The binder covers a surface of a C1q domain-containing protein from Streptomycetaceae that is formed by an extended loop near the N terminus, the helix that follows it, and a strand near the C terminus. Aromatic and aliphatic side chains lie here among polar groups and exposed backbone.

The target sequence is: MPRTVPVSASESPGQFITGALWNAQVKALNDFLTAPPVFSGYQTTAQSISNATFTSFTLDTEVVDSDGGHSTVTNTSRYTATVPGTYLVVGTAGWSGNASGYRRCRIVLNGGVVPGAAVGADATNAVLCGQCVVAIVVMNGTTDYVEVQGQQSSGGALAAYNADFAPSMRVYWLSR

The starting design, a 73-residue minibinder with three helices, is: DKYPSKKDKKDMKVNLRKMIKKAETNFRIAAAKSIFEKLLAALNKDDGSEASNELINKYKKQLLRVLQREVYH

A model of the two together, with the target as the first chain:
């Protein structure tokens, strides 16, 4: 079962602390706040990205997925929040060396634009190119999902790079 | 029961010491540290009287408000 954000019930006049009430309220809040939902994943197998099309980076490796919002088998580009809230999302792109065109990286919500969550640069030579983008995203805790996408215009297919330039995504719960 | 049992109070003290230590380094609960400390002090001075139990309950309520605020922040 997905975790729920702890909330305290409205207190009745004269309500007193029992062991059960302490666990249900204070301990649950403390435990959640000190270990909120977190995801970090990245790509180890190079992905060929088509020219001029935003493509979601497949994340075949997980560092952490505390709440199971990501899969390395199915829809591996997605983090689907199972806990409702406001999330910090960090995305990175990495590109094989190529001297032509532009390189773009963005965060999307349900495949759609998140205003201000895109970065871009022109390729200036044949060296590797890395990019980082950050967004705050509200997710409903059931169906909303985020992805990191890349776009490049080298004129042909270009591999996303791995190792220290690996495409990656990190997601961290901030608040309800 | 109107008030926490002796066992409940003992368990609360153990958990509070852990929470105080964690609040020294964890931003999410740092604002609650002083209230954790006041509640622990009240539990250490508890003489079983109604006044002692009401003070313990007061700090528990304050603590819930602070922690809940962090959830909705």

All structures and binding changes described here come from computation, not from laboratory measurement. Each variant is made from, and compared with, the best design so far, called the parent sequence.

The substitution Asp8→Lys, in the binder's first helix, is predicted to diminish binding sharply. Asp8 rests against the target's Gly19 and hydrogen bonds to its backbone, whereas the lysine variant cannot be placed on the target with confidence. A short carboxylate suits the exposed backbone amides near the start of a helix, and a long, positive side chain is probably a poor replacement. Asp8 stays.

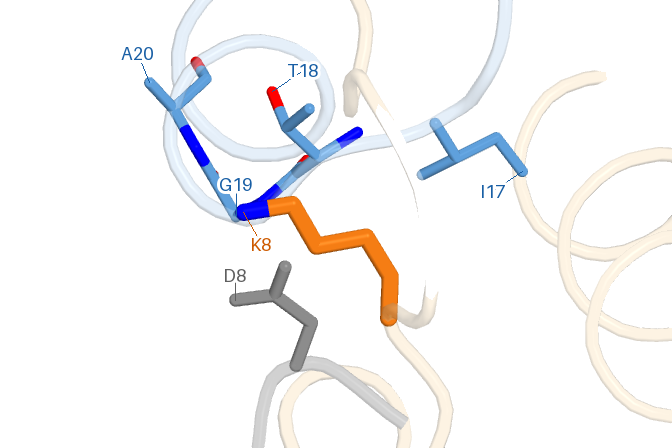
Asp8→Lys, laid onto the parent's pose near target residues Ile17 to Ala20, with the old side chain in gray, the new one in orange and the target's residues in blue. These views use one predicted model apiece and draw its polar contacts as dashes; some don't hold up in repeat predictions, and the text doesn't count them.

With Phe36→Tyr, in the second helix, predicted affinity rises. The phenylalanine only grazes the target's Asn30, but the tyrosine hydrogen bonds to it. The added hydroxyl seems to give this polar residue a partner while preserving the binder's aromatic ring. Although the binder's Lys61 loses contact with the target's Glu11, this variant becomes the parent sequence.

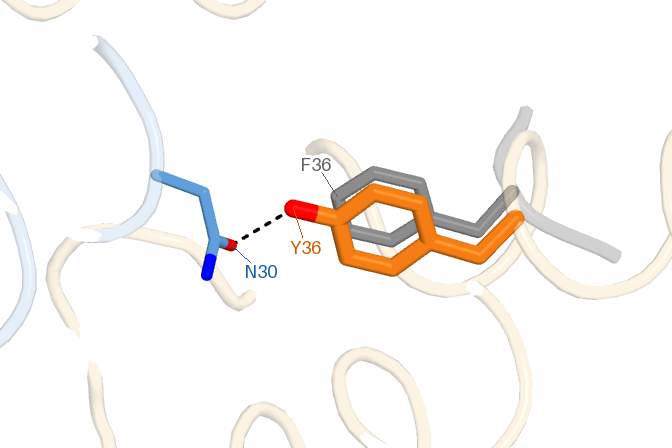
Phe36→Tyr beside the target's Asn30.

Val71→Ala, near the end of the third helix, is predicted to diminish binding. Valine packs against the target's Leu29, Leu33 and Trp173, and its backbone hydrogen bonds to that of the target's Arg176. Alanine scarcely reaches these residues, and the bond disappears. A lone methyl group is apparently too small for this hydrophobic patch, so valine is retained.

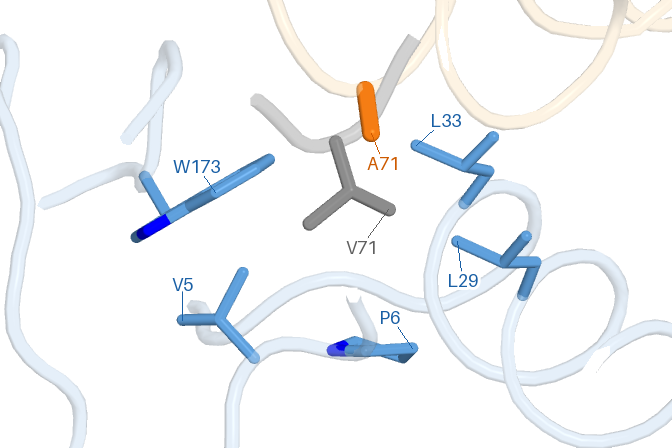
Val71→Ala among the target's Val5, Pro6, Leu29, Leu33 and Trp173.

When Asp8→Glu, Ala41→Glu and Val71→Ala are made together, predicted affinity falls steeply. No reliable arrangement of the complex emerges. In the parent, Asp8 lies against the target's Gly19, Val71 occupies the hydrophobic patch, and Ala41, in the second helix, has no lasting contact with the target. Val71→Ala alone costs less, which suggests that one or both glutamates add to the damage, but their effects cannot be separated. None of the three is kept.

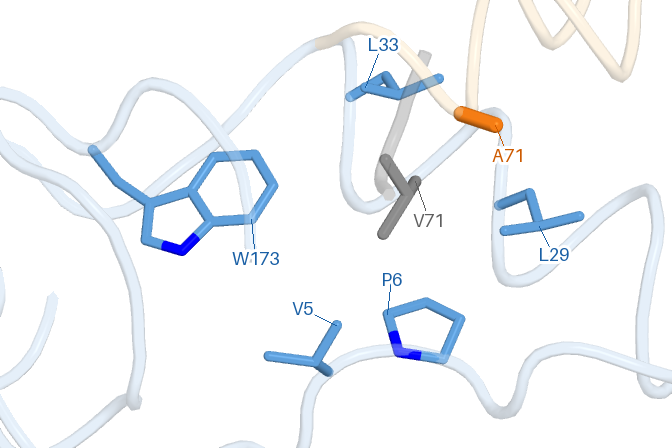
Val71→Ala from the combined variant, laid onto the parent's pose near the target's Val5, Pro6, Leu29, Leu33 and Trp173.

Leu16→Phe, in the first helix, is predicted to diminish binding greatly. Leucine packs against the target's Trp22, while the phenylalanine variant has no dependable pose to inspect. Both side chains are hydrophobic, so shape is the likelier cause: a larger, rigid ring may crowd the tryptophan or the binder's own core. Leucine remains.

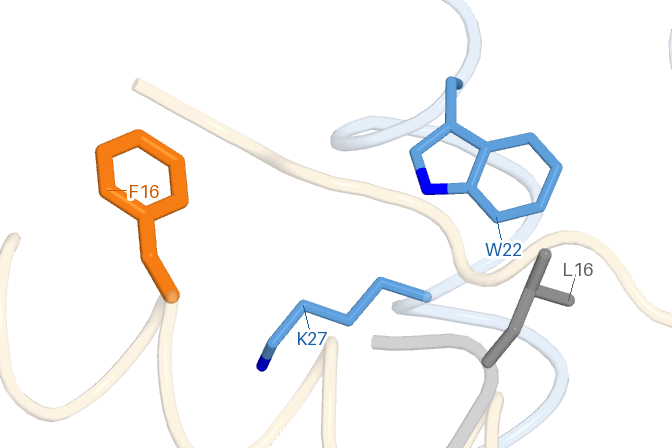
Leu16→Phe, laid onto the parent's pose beside the target's Trp22 and Lys27.

Replacing Arg28→Met, in the loop between the first two helices, makes predicted affinity fall a long way. Arginine packs on the target's Leu33 and hydrogen bonds to the backbone of its Leu174. Methionine keeps the Leu33 contact and adds one with the target's Trp173, but cannot supply the bond. Neither this packing nor a new salt bridge from the binder's Lys61 to the target's Glu11 appears to compensate, and the variant is set aside.

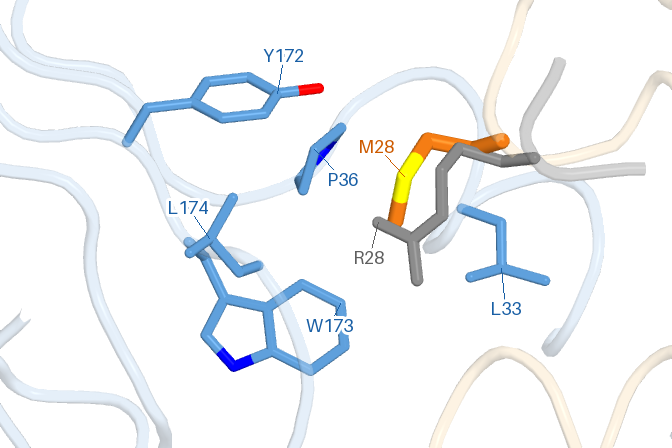
Arg28→Met near the target's Leu33, Pro36 and Tyr172 to Leu174.

Predicted affinity falls with Met19→Ile, in the first helix. Methionine lies against the target's Val26 and Asn30. Isoleucine reaches only Asn30, and the binder's Ile29 loses its own contact with that residue. The shorter, branched side chain probably follows the target helix less well than flexible methionine, which is kept.

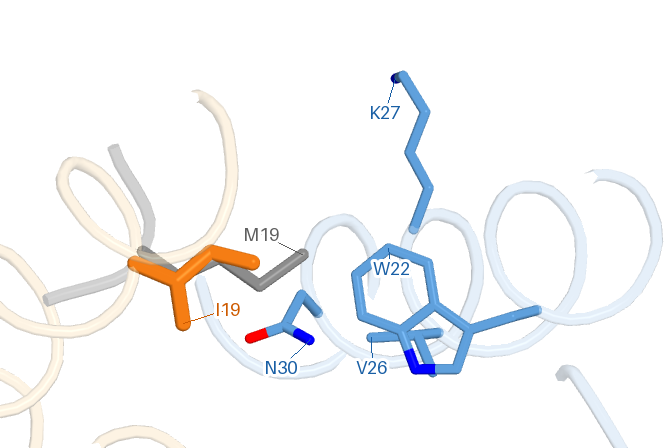
Met19→Ile facing the target's Trp22, Val26, Lys27 and Asn30.

The combination of Asn15→Tyr, Lys60→Ala and Glu70→Gln is predicted to boost binding. Asn15, in the first helix, only brushes the target's Asn23, whereas tyrosine stretches along its Trp22, Lys27, Asn30 and Asp31 and hydrogen bonds to the last two. In the third helix, Ala60 still packs on the target's Ile17 but gives up the lysine's hydrogen bond to that backbone and its contact with Trp22. Gln70 rests on the target's Leu33, as the glutamate does. The tyrosine is the most plausible source of the gain, though no variant tests it alone. All three substitutions enter the parent sequence.

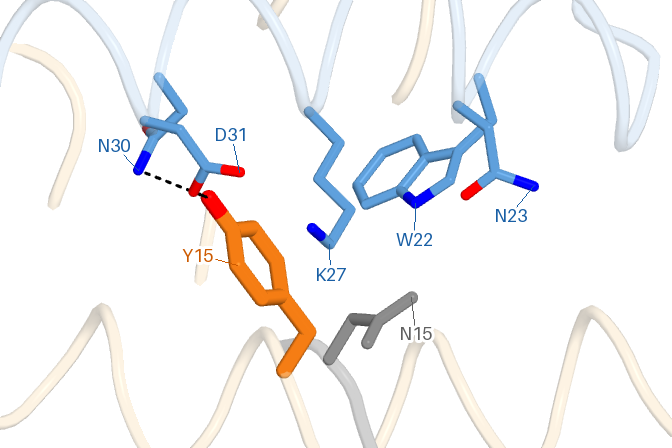
Asn15→Tyr alongside the target's Trp22, Asn23, Lys27, Asn30 and Asp31.

Arg28→Glu is predicted to diminish binding severely. In the current parent, the arginine packs against the target's Leu33, Pro36 and Trp173, and hydrogen bonds to its Tyr172 and the backbone of Trp173 and Leu174. Glutamate makes only glancing contact here. Like methionine, it cannot donate side-chain hydrogen bonds to backbone carbonyls, so both results point to a need for a long donor at this strand. Arginine stays.

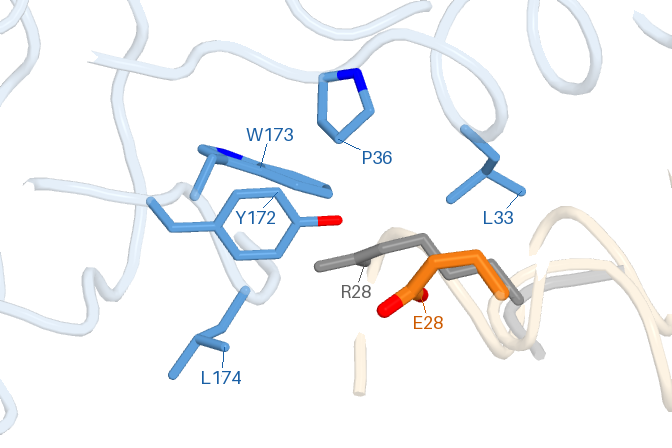
Arg28→Glu near the target's Leu33, Pro36 and Tyr172 to Leu174.

With Asn26→Lys, in the same binder loop, predicted affinity rises. Asparagine skims the target's Leu33 and Thr34, and lysine skims only Thr34, so direct contacts do not explain the result. The loop may settle differently: the binder's Phe27 now packs on the target's Tyr172 and Ile29 on its Leu33, although Lys22 and Arg28 of the binder give up some packing. Lys26 is carried forward.

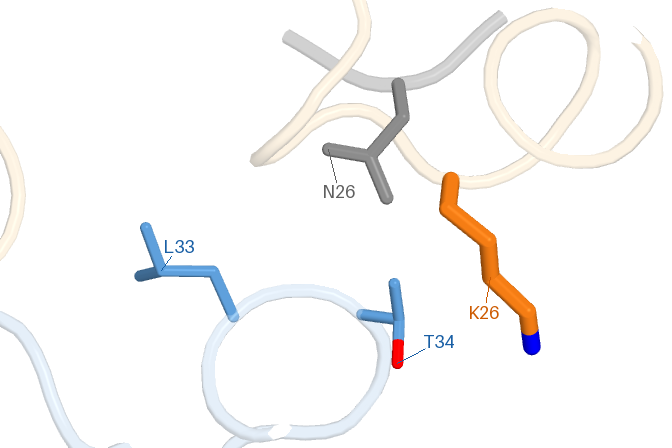
Asn26→Lys near the target's Leu33 and Thr34.

Together, Asn57→Met, Arg65→His and His73→Thr bring a large fall in predicted affinity. Asn57, in the third helix, packs on the target's Phe16 and hydrogen bonds to the backbone of its Ile17; methionine packs on both but loses the bond. Binder position 65 has no steady target contact with either residue, and terminal position 73 just brushes the target's Ser175 in both forms. The binder's Phe27 and Arg28 also lose hold of the target's Tyr172. The lost hydrogen bonds may matter, but no single substitution can be blamed, and the parent is unchanged.

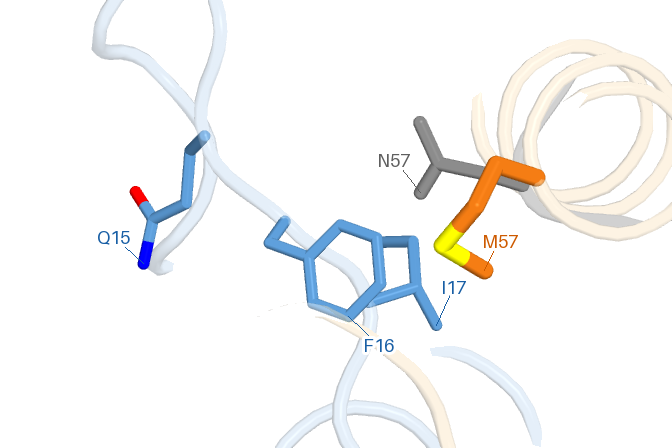
Asn57→Met beside the target's Gln15, Phe16 and Ile17.

Lys18→Arg, in the first helix, leaves predicted affinity about the same. Neither side chain holds a contact with the target, and the positive charge is conserved, so little change is reasonable. The parent keeps lysine.

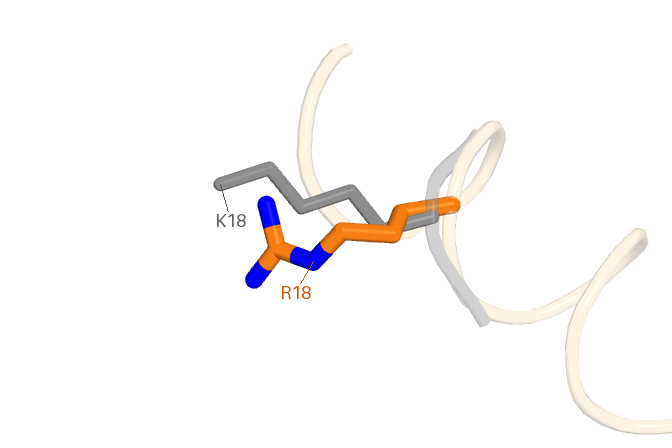
Lys18→Arg, with no target residue close enough to be drawn.

Asn53→Asp, in the third helix, is predicted to have little effect on binding. It introduces a negative charge without much change in size, at a position where neither residue engages the target. The substitution is not adopted.

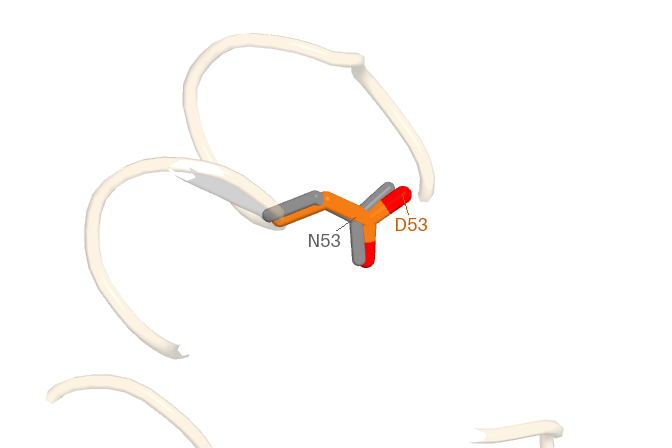
Asn53→Asp, with no target residue near enough to appear.

For Phe27→Ser, in the loop after the first helix, predicted affinity falls. The phenylalanine ring packs against the target's Tyr172, which the small, polar serine does not reach. The binder's Arg28 also loses its hydrogen bond and packing with Tyr172, and Ile29 comes away from the target's Leu33. The ring therefore seems to help position its neighbors as well as making its own contact, and it is retained.

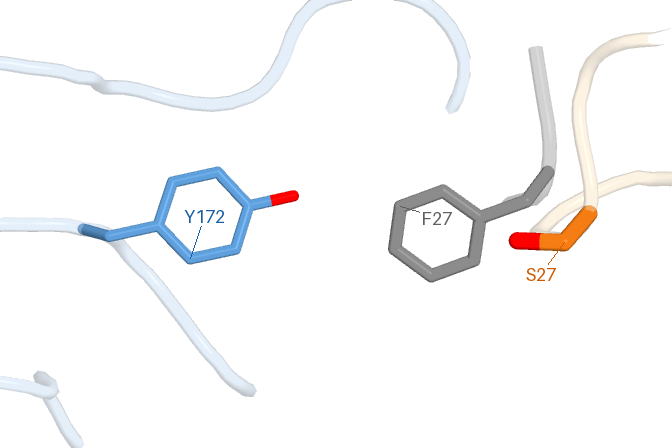
Phe27→Ser beside the target's Tyr172.

Val71→Pro is predicted to diminish binding markedly. Proline packs against the target's Val5, Leu33, Trp173 and Arg176, but lacks valine's contact with Leu29 and its backbone hydrogen bond to Arg176. The binder's Phe27 and Arg28 part from the target's Tyr172 as well. Proline has no amide hydrogen and tends to distort a helix, which may explain why ample packing is not enough. Since alanine loses the same bond, valine probably serves through both its shape and the placement of its backbone. It stays in the parent sequence.

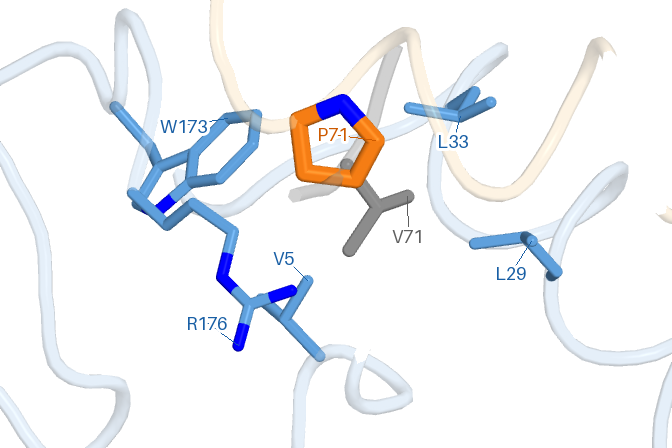
Val71→Pro among the target's Val5, Leu29, Leu33, Trp173 and Arg176.

Predicted affinity holds roughly steady with Lys2→Pro, in the binder's N-terminal loop. Both residues rest on the target's Phe16, suggesting that this contact needs some hydrocarbon surface but no particular charge. Proline is also easier to accommodate in a loose end than in a helix. The parent remains as it is.

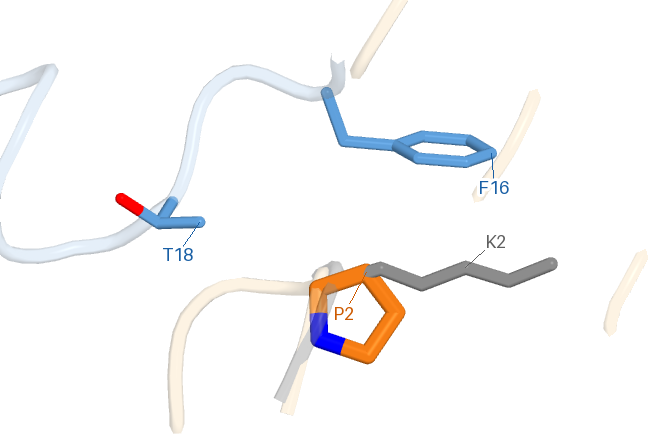
Lys2→Pro near the target's Phe16 and Thr18.

Lys61→Tyr, in the third helix, is predicted to leave binding essentially unchanged. Lysine packs against the target's Glu11 and Ile17 and hydrogen bonds to the backbone of its Gln15. Tyrosine preserves that bond and the Ile17 contact, exchanging Glu11 for packing on the target's Gln15 and Phe16. The trade appears even, and lysine is kept.

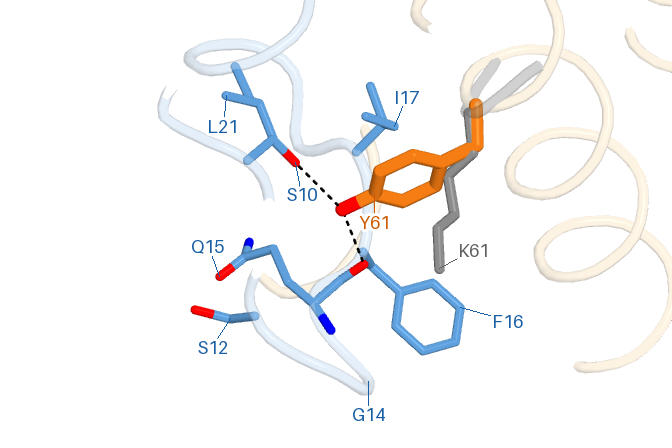
Lys61→Tyr against the target loop that includes Gln15, Phe16 and Ile17.

The best design overall carries Asn15→Tyr, Asn26→Lys, Phe36→Tyr, Lys60→Ala and Glu70→Gln. Its predicted affinity is far above that of the starting design, and its interface is modelled with confidence.

Its sequence is: DKYPSKKDKKDMKVYLRKMIKKAETKFRIAAAKSIYEKLLAALNKDDGSEASNELINKYAKQLLRVLQRQVYH

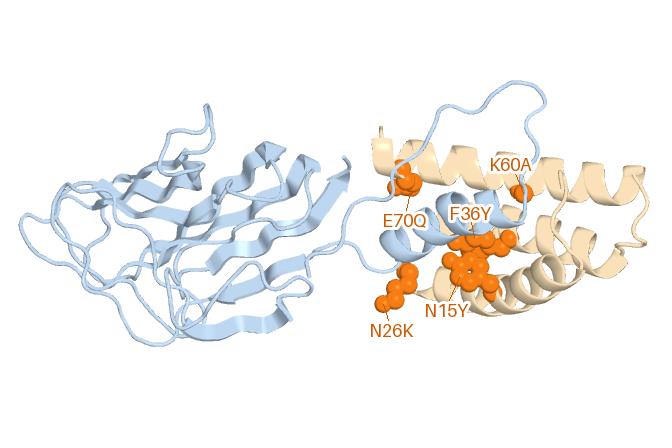
The whole final complex, with the target in pale blue, the binder in pale orange and the side chains that differ from the start as orange spheres.

Against this target, the predictions favor closely fitted hydrophobic packing bordered by hydrogen bonds. The binder's Met12, Leu16, Leu39, Leu63, Leu64 and Leu67 cover the target helix around Trp22, Val26 and Leu29, while Val71 fills the patch by the target's Leu33 and Trp173 and bonds to the backbone of its Arg176. The target's Asn30 and Asp31 suit aromatic side chains with a hydroxyl, as shown directly for the binder's Tyr36 and suggested for Tyr15. The target's strand calls for a long hydrogen bond donor at binder position 28 and an aromatic ring at 27, with lysine preferred to asparagine at 26. Near the target's Ile17 and Gly19, the short, polar Asn57 and Asp8 of the binder are worth preserving, although Asn57 is never varied alone.

The predictions disfavor a long positive side chain at binder position 8, a bulky ring at 16, isoleucine in place of methionine at 19, serine at 27, loss of the arginine at 28, and alanine or proline at 71. Positions 2, 18, 53 and 61 tolerate the substitutions tried, with no predicted gain.